Interviewer: What surface of the target does this binder cover?

Designer: A patch of ribosomal RNA small subunit methyltransferase A made of short helices, loops and a strand, with exposed hydrophobic side chains among charged ones. The minibinder lays its first and third helices across it. Every structure and outcome here is computed, not measured, with each change judged from a prediction of the interface.

Interviewer: The target's sequence is: MILNNLNALPSIAKHASKHGIAPIKKYGQNFIFDSSLCDKIVRVSELQENDLVLEIGSGTAGLTRAILACNPKSLTVIETDVRCIPLLMEIRELFPNLHIVHSDATKFDLSSLTHDKITIISNLPYQIGTELVIKWLKKLPLINSMTLMLQKEVVDRICGKVGTKSYGRLSVICQLLCSVEKCFDVNPQAFYPAPKVHSAIVKLVPYNNNALTAELIEKVELITRLAFGKRRKMIKSSLKTLTSCIEDLLAKLKIDNFCRSENLSPQDYLSLAKLCLE

The binder starts as: MDLEEEVFEFINNQFMDVYEQVLNNPDFTEEQLRKMLEKVQQKLEEYFEKLKEKYKDNPEKMEEIEELQKDMQELFKRLAKSIFKWIEKREKKK

Computed backbone of the complex, before any changes:
């Protein structure tokens, strides 16, 4: 039945052409026509049949189809591009578990969708991808997992290891809140038009951890903003404006006076944030 | 933001309320759709009149605005036709 409904659809490219959907270069649109790539993204997501799935930006609906092929409980698509909505409406005729929201993704509230956990699988628009990840990190009780295509540089920062060039603010906050895995790189040739930079797939799975309050997370964000704003400085210099007692706090945590921001682990930043709130 | 991006953002925003009703209100009628689309069409015309006044002394911008207006009028017609077909199919299933 699902295979028959998939076979009733034209090819991804033919369906987009039928609706006059062509990428507008000035809007940064990079469409996926490669169904094999879309299937691979869904496989690494480990999508389950009862999952409530959210996709941001369907485009030509290649990833949308791959998700629907797994027969999730529901798929909600948030699509800003008005040209794509008629295409999605035709898919919905064959897949009644597809829900379509014509909206700005940066303004969409996950809690409006359900109180159950949501599985996010998306090719994120590069302009807003990091903003959405940060927003979702503040809503983790609603999130089962996130499988995201982003610019390779952003994925490398999410997954950055202590002491490496990629390690920064995004590394700390993502790794404190989620297990993170860089799943695979994506060749620019998988897109039309091809972007100038490589993409990659990252999977984030929230820890089952209720100890991190919104206040504590906000403190970690403040500390990492200060620390990584001056990468070449000793951490005590970068954090001098945070508290006059910074050297005492570092001593309590047995953090070397000569450490720089990249030498502190995510757990070190968390411990420092906890001491600041005492 | 360049002119093409600004125009595209405008038309996306004008259809958000239309699609909210079409996709989420099973009692939304063809007459209500006609009224909403008439308002969108009027706002599109007013928007381009304001753009033409803003750039009236810039021939390159005026040429670009006229091409964009033609493209957006064609896009409006395609979207309207698709939405009316959707509502017709929905009514037949009832």
């Amino acid at each position: 039945m699902i295979l028959n409904n998939l076979n009733a659809l034209p090819s991804i490219a033919k369906h987009a052409s039928k609706h006059g959907i062509a990428p507008i270069k000035k809007y940064g649109q990079n469409f996926i026509f490669d169904s094999s790539l879309c299937d691979k993204i869904v496989r690494v997501s480990e999508l389950q049949e009862n999952d409530l799935v959210l996709e941001i930006g369907s485009g030509t609906a290649g990833l949308t189809r791959a998700i629907l092929a797994c027969n999730p409980k529901s798929l909600t698509v948030i699509e800003t591009d008005v040209r794509c909505i008629p295409l999605l409406m035709e898919i919905r005729e064959l897949f009644p578990n597809l829900h379509i929201v014509h909206s700005d993704a940066t303004k969409f509230d996950l809690s409006s969708l359900t109180h159950d956990k949501i599985t996010i699988i998306s090719n994120l628009p590069y302009q807003i991808g990091t903003e959405l990840v940060i927003k979702w990190l503040k809503k983790l009780p609603l999130i089962n997992s996130m499988t995201l295509m982003l610019q390779k540089e952003v994925v490398d920062r999410i997954c950055g290891k202590v002491g490496t060039k990629s390690y920064g603010r995004l590394s700390v906050i993502c790794q404190l809140l989620c297990s993170v895995e860089k799943c695979f790189d994506v060749n620019p040739q998988a897109f039309y038009p091809a972007p100038k930079v490589h993409s990659a797939i990252v999977k984030l799975v929230p820890y089952n951890n209720n100890a991190l309050t919104a206040e504590l997370i906000e403190k970690v964000e403040l500390i990492t903003r200060l620390a990584f704003g001056k990468r070449r400085k000793m951490i005590k210099s970068s954090l001098k404006t945070l508290t006059s007692c910074i050297e005492d706090l570092l001593a309590k945590l047995k953090i070397d006076n000569f450490c720089r921001s990249e030498n502190l682990s995510p757990q070190d930043y968390l411990s420092l944030a906890k001491l600041c709130l005492e | 933001m360049d002119l093409e991006e600004e125009v595209f953002e405008f038309i996306n925003n004008q259809f958000m309320d239309v699609y909210e009703q079409v996709l989420n209100n099973p009692d939304f009628t063809e007459e209500q759709l006609r009224k909403m689309l008439e308002k969108v069409q009027q706002k599109l015309e007013e928007y381009f009149e304001k753009l033409k006044e803003k750039y009236k002394d810039n021939p390159e911008k005026m040429e670009e605005i006229e091409e964009l207006q033609k493209d957006m009028q064609e896009l409006f017609k395609r979207l309207a036709k698709s939405i009316f077909k959707w509502i017709e199919k929905r009514e037949k299933k009832k």

Is Phe8Met, in the binder's first helix, favourable for binding?

Designer: Yes, it is predicted to be favourable, and it becomes the working design. Phe8 packs against the target's Ile24, Tyr27, Asp81 and Arg83. In this mutant methionine keeps only Tyr27, but the binder's Asn12 gains a backbone hydrogen bond with the target's His102. A slimmer, flexible side chain may let the helix settle better.

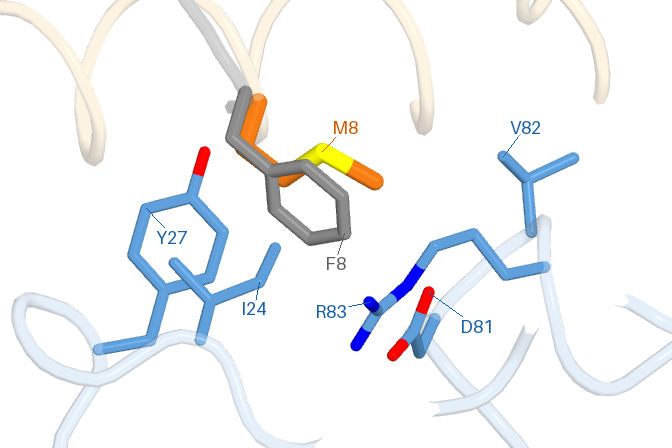
Phe8Met beside the target's Ile24, Tyr27, Asp81 and Arg83, with the old side chain gray, the new one orange and target residues blue. In every panel, a dashed line is a polar contact in that particular model; a bond that most other predictions lack is treated as absent in the text.

Interviewer: Is Phe15Trp harmful or helpful to the complex?

Designer: Helpful, by the prediction, so it is kept. Both rings rest on the target's Val82 from the first helix. No new partner appears, but the larger indole may cover that hydrophobic side chain more fully.

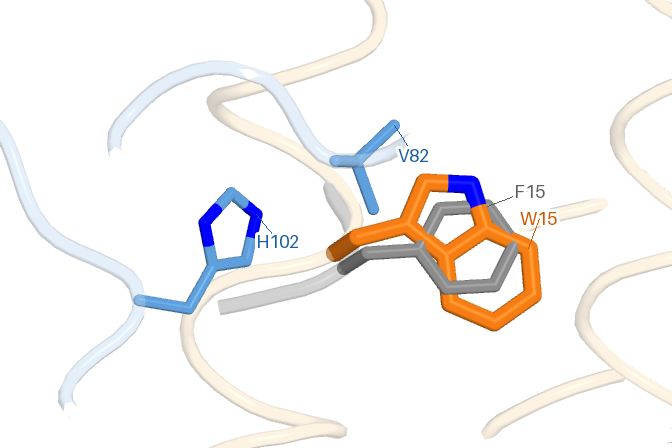
Phe15Trp with the target's Val82 and His102.

Interviewer: If the binder carried Asp2Ala+Tyr19Glu, would binding get stronger?

Designer: No, it is predicted to weaken greatly, and the mutant is dropped. Asp2, at the binder's tip, only grazes the target's Lys26, while Tyr19 lies across its Val82, Ile85, Met89 and His102. With both swaps, the binder has no reliable placement. A charge on that largely hydrophobic patch is the likelier cause, though neither swap appears alone.

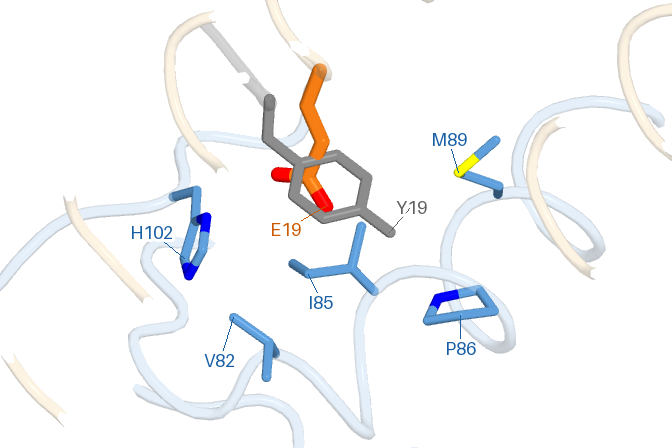
Tyr19Glu with the target's Val82, Ile85, Met89 and His102.

Interviewer: Does Glu9Asp+Leu23Phe gain or lose affinity against the working design?

Designer: It gains predicted affinity, and both swaps carry forward. Glu9 has no steady contact, and Asp9 just brushes the target's Tyr27. Phe23 keeps leucine's contacts with the target's Met89 and Ile100 and adds Ile85. The binder's Trp86 also reaches Arg92, while its Tyr19 lets go of Met89. A broader ring plausibly suits this hydrophobic patch, but the credit belongs to the pair.

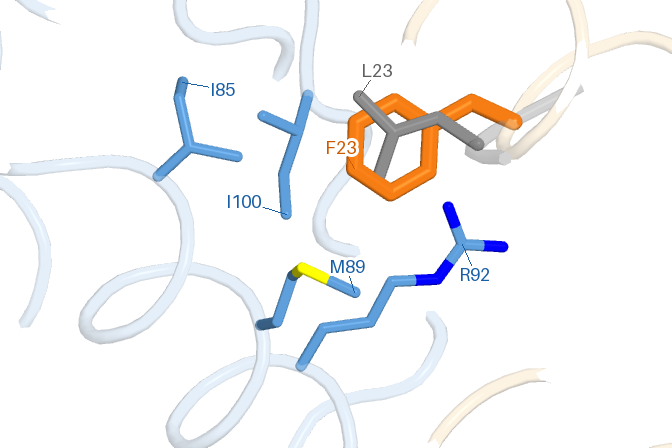
Leu23Phe with the target's Ile85, Met89, Arg92 and Ile100.

Interviewer: Suppose I order Leu75Glu. Should it bind better or worse?

Designer: Far worse, the prediction says, so leucine stays. From the third helix, Leu75 packs against the target's Arg83, and with glutamate no dependable complex emerges. An acid beside arginine looks attractive, but arginine also has a hydrocarbon stem, and leucine probably supplies nonpolar packing that glutamate cannot.

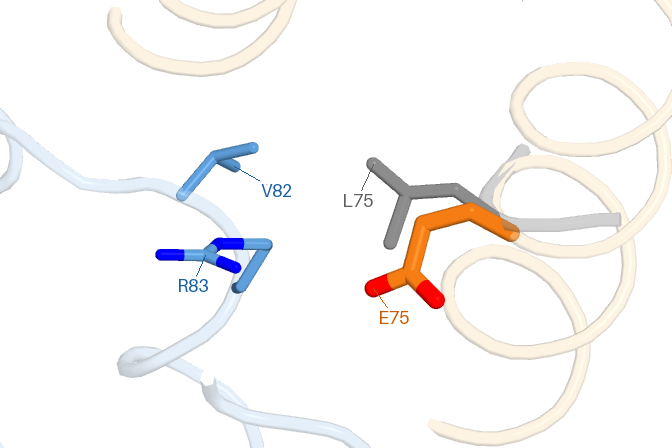
Leu75Glu laid onto the earlier design's pose, with the target's Val82 and Arg83.

Interviewer: Is Ile11Met+Tyr19Phe a favourable change?

Designer: It is predicted to be neutral, and the working design stands. Either residue at binder position 11 only skims the target's Val82. Phe19 meets Val82, Ile85 and His102 just as tyrosine does, while the binder's Asn12 loses a hydrogen bond to the backbone of the target's Thr80. The ring at 19 seems to matter more than its hydroxyl.

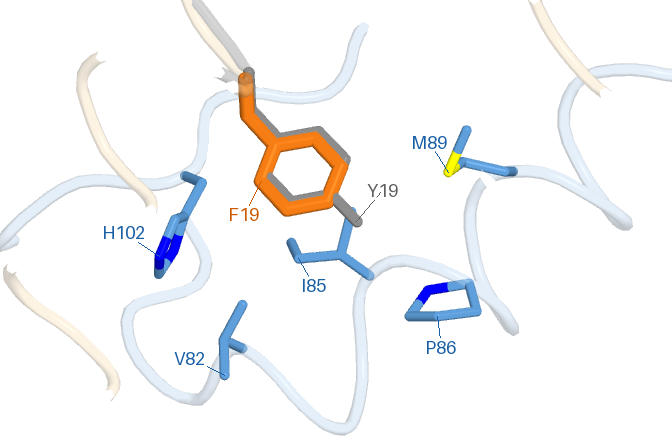
Tyr19Phe with the target's Val82, Ile85 and His102.

Interviewer: Would Met8Tyr+Asn12Phe help or harm the complex?

Designer: It is predicted to do great harm, and is set aside. In the working design, Met8 now leans on the target's Arg83. Asn12 hydrogen-bonds to Tyr27 and the backbones of Thr80 and Val82, packs against Asp81, and has its backbone bond with His102. The mutant finds no convincing position. Phenylalanine cannot replace an amide's hydrogen bonds, and both rings may crowd the site, so either swap could contribute.

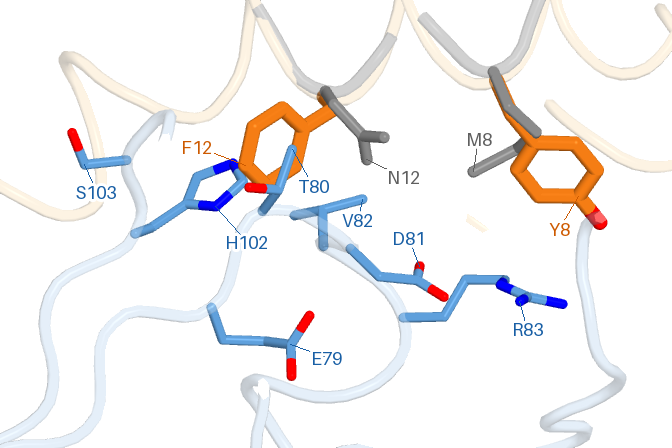
Met8Tyr+Asn12Phe laid onto the earlier design's pose, with the target's Thr80, Asp81, Val82, Arg83 and His102.

Interviewer: With Leu79Thr, would the binder hold more strongly?

Designer: No, predicted binding falls sharply, so it is not kept. Leu79, on the third helix, sits against the target's Val82 and Pro86, and with threonine the placement becomes uncertain. Shorter and more polar, threonine probably leaves that nonpolar surface poorly covered.

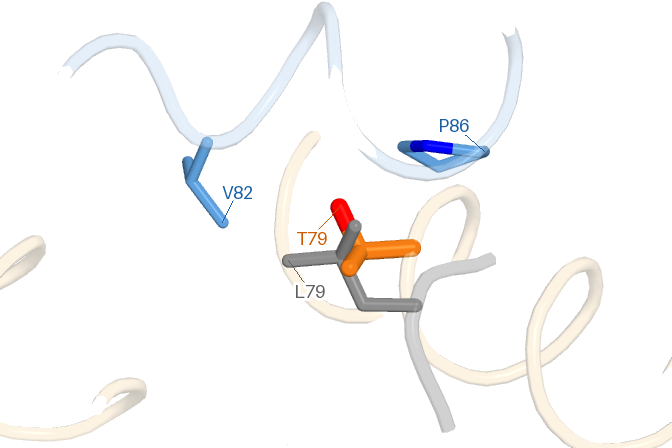
Leu79Thr with the target's Val82 and Pro86.

Interviewer: Does Asn12Thr gain or lose affinity?

Designer: It loses a great deal of predicted affinity, and asparagine stays. Asn12 links to the target's Tyr27, Thr80, Val82 and His102, whereas the threonine mutant has no trustworthy pose. Polarity alone seems insufficient. Asparagine's amide can donate and accept hydrogen bonds at a reach that threonine's hydroxyl lacks.

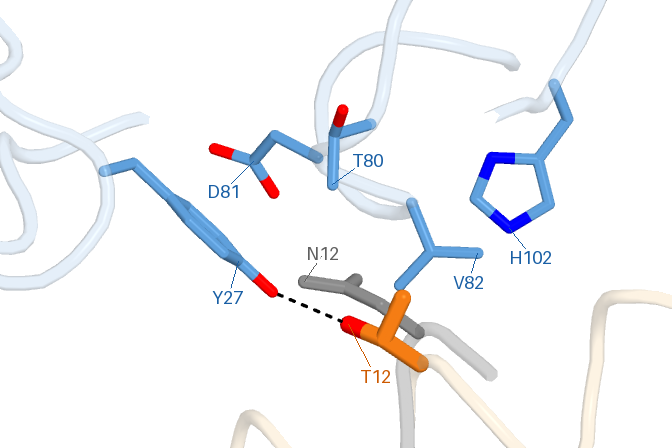
Asn12Thr with the target's Tyr27, Thr80, Asp81, Val82 and His102.

Interviewer: Would ordering Asp9Glu+Asn12Ser+Phe23Tyr get me a better or worse binder?

Designer: A much worse one, as modelled, so none of these is kept. The swaps alter Asp9's light touch on the target's Tyr27, remove the Asn12 amide, and add a hydroxyl where Phe23 meets Ile85, Met89 and Ile100. The binder no longer docks convincingly. Serine falling short would fit the threonine result, but the effects cannot be separated.

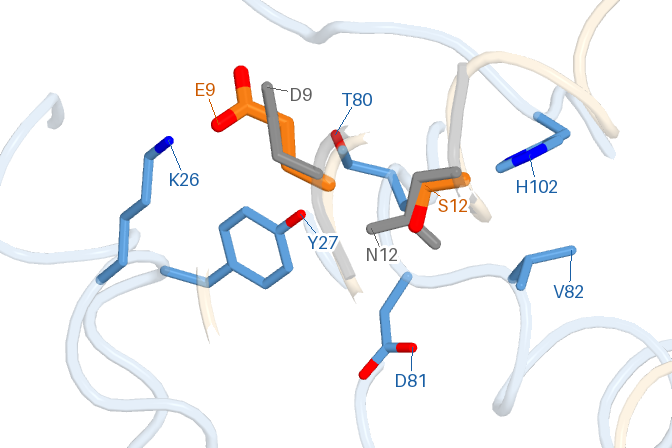
Asp9Glu and Asn12Ser laid onto the earlier design's pose, with the target's Tyr27, Thr80, Val82 and His102.

Interviewer: Is Leu79Phe favourable?

Designer: No, it is predicted to be strongly unfavourable, and leucine remains. Leucine's packing against the target's Val82 and Pro86 gives way to an unreliable pose. Phenylalanine is hydrophobic but bulkier. Taken with threonine, that suggests a snug space needing leucine's size as well as its chemistry.

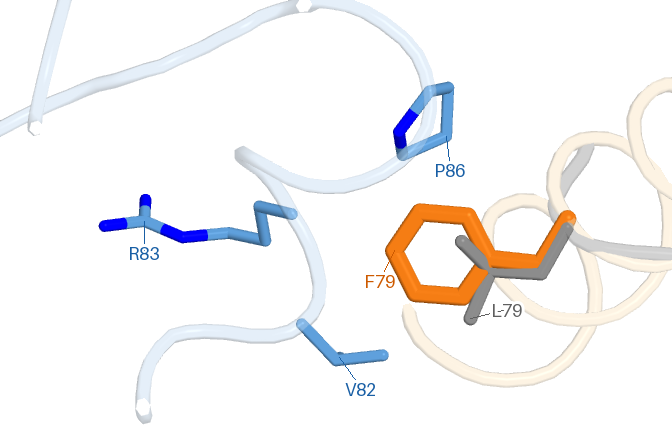
Leu79Phe laid onto the earlier design's pose, with the target's Val82, Arg83 and Pro86.

Interviewer: Is Glu5Val+Trp15Phe+Met16Ala helpful or harmful?

Designer: Harmful in the prediction, so the working design is unchanged. Val5 packs against the target's Lys26, which Glu5 by now hardly reaches, and the binder's Asp9 gains a hydrogen bond to Tyr27. Phe15 still meets Val82, but the binder's Tyr19 loses that contact. Met16 covers the target's His102 and Ser103, while alanine only grazes His102. The smaller side chains at 15 and 16 probably cost packing, consistent with the earlier gain from tryptophan.

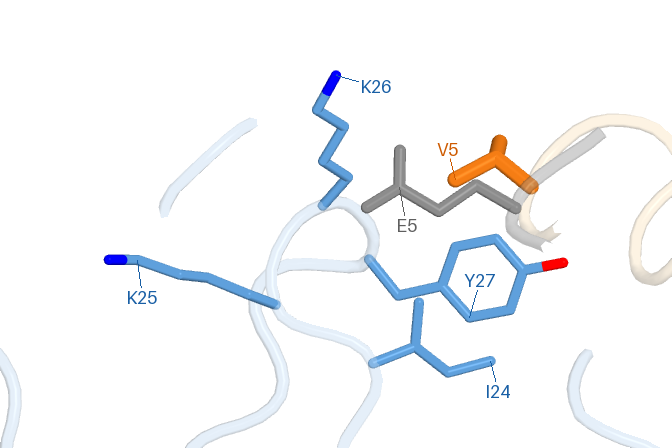
Glu5Val with the target's Ile24, Lys25, Lys26 and Tyr27.

Interviewer: If the binder carried Leu75Ile, would binding strengthen?

Designer: No, it is expected to weaken, and is not kept. Both side chains pack against the target's Arg83, so the contacts don't explain the drop. Isoleucine branches nearer the backbone and may suit the helix or the interface less well.

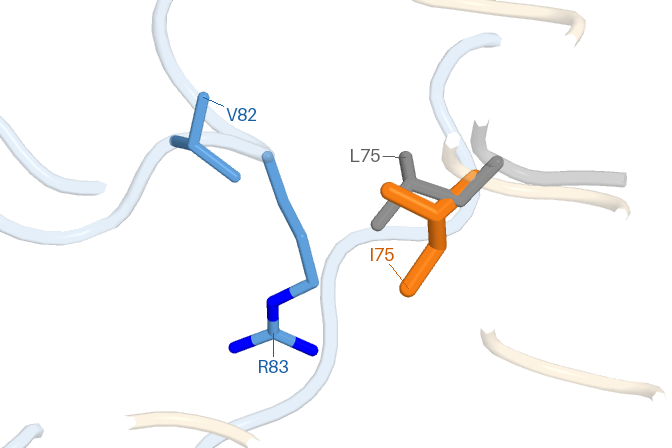
Leu75Ile with the target's Val82 and Arg83.

Interviewer: Does Glu5Val+Met16His+Lys54Asp gain or lose affinity?

Designer: It gains predicted affinity and becomes the working design. Val5 again packs against the target's Lys26, and the binder's Asp9 again bonds to Tyr27, though Asn12 loses its bond to Thr80. His16 keeps methionine's contacts with the target's His102 and Ser103, and a polar ring may suit those neighbours. Position 54, in the second helix, has no steady target contact either way. No single swap can claim the gain, and Glu5Val also appears in a losing mutant.

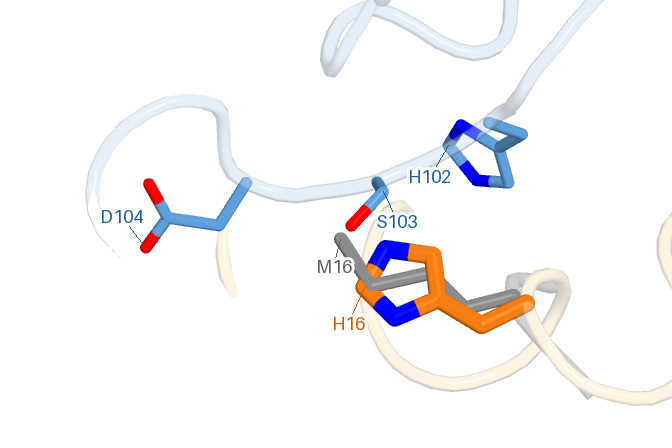
Met16His with the target's His102, Ser103 and Asp104.

Interviewer: Which design is best overall?

Designer: That one, which is predicted to bind far better than the start, with a confidently modelled interface. It carries Glu5Val+Phe8Met+Glu9Asp+Phe15Trp+Met16His+Leu23Phe+Lys54Asp and reads: MDLEVEVMDFINNQWHDVYEQVFNNPDFTEEQLRKMLEKVQQKLEEYFEKLKEDYKDNPEKMEEIEELQKDMQELFKRLAKSIFKWIEKREKKK

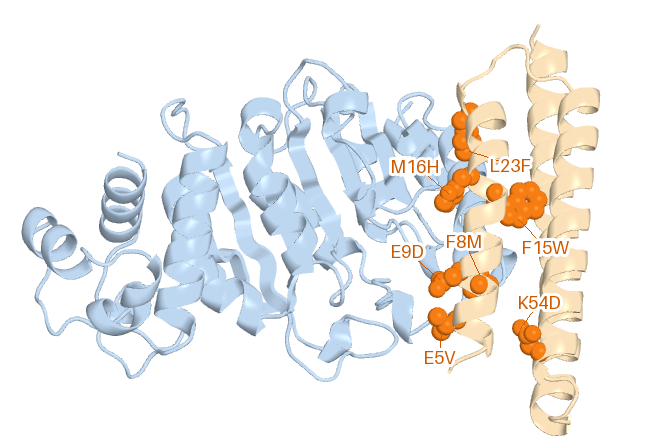
The whole final complex, with the target pale blue, the binder pale orange and side chains that differ from the start as orange spheres.

Interviewer: So what does this target want from a binder?

Designer: The predictions favour a precise polar anchor beside well-fitted hydrophobic packing. The anchor is the binder's Asn12, bonding with the target's Tyr27, Val82 and His102. Aromatic rings at binder positions 15, 19 and 23 cover the target's Val82, Ile85, Met89 and Ile100, with tryptophan preferred at 15. Leucines at 75 and 79 fit against Arg83, Val82 and Pro86.

Methionine is favoured over phenylalanine at 8, and position 16 seems to want enough side chain to cover His102 and Ser103. At the rim, the binder's Trp86 meets Met89 and Arg92, and its Lys89 pairs with Glu93, though neither is varied here.

The predictions argue against replacing Asn12, changing either leucine even for another hydrophobic residue, and, less certainly, putting a charge at 19 or shrinking 16 to alanine.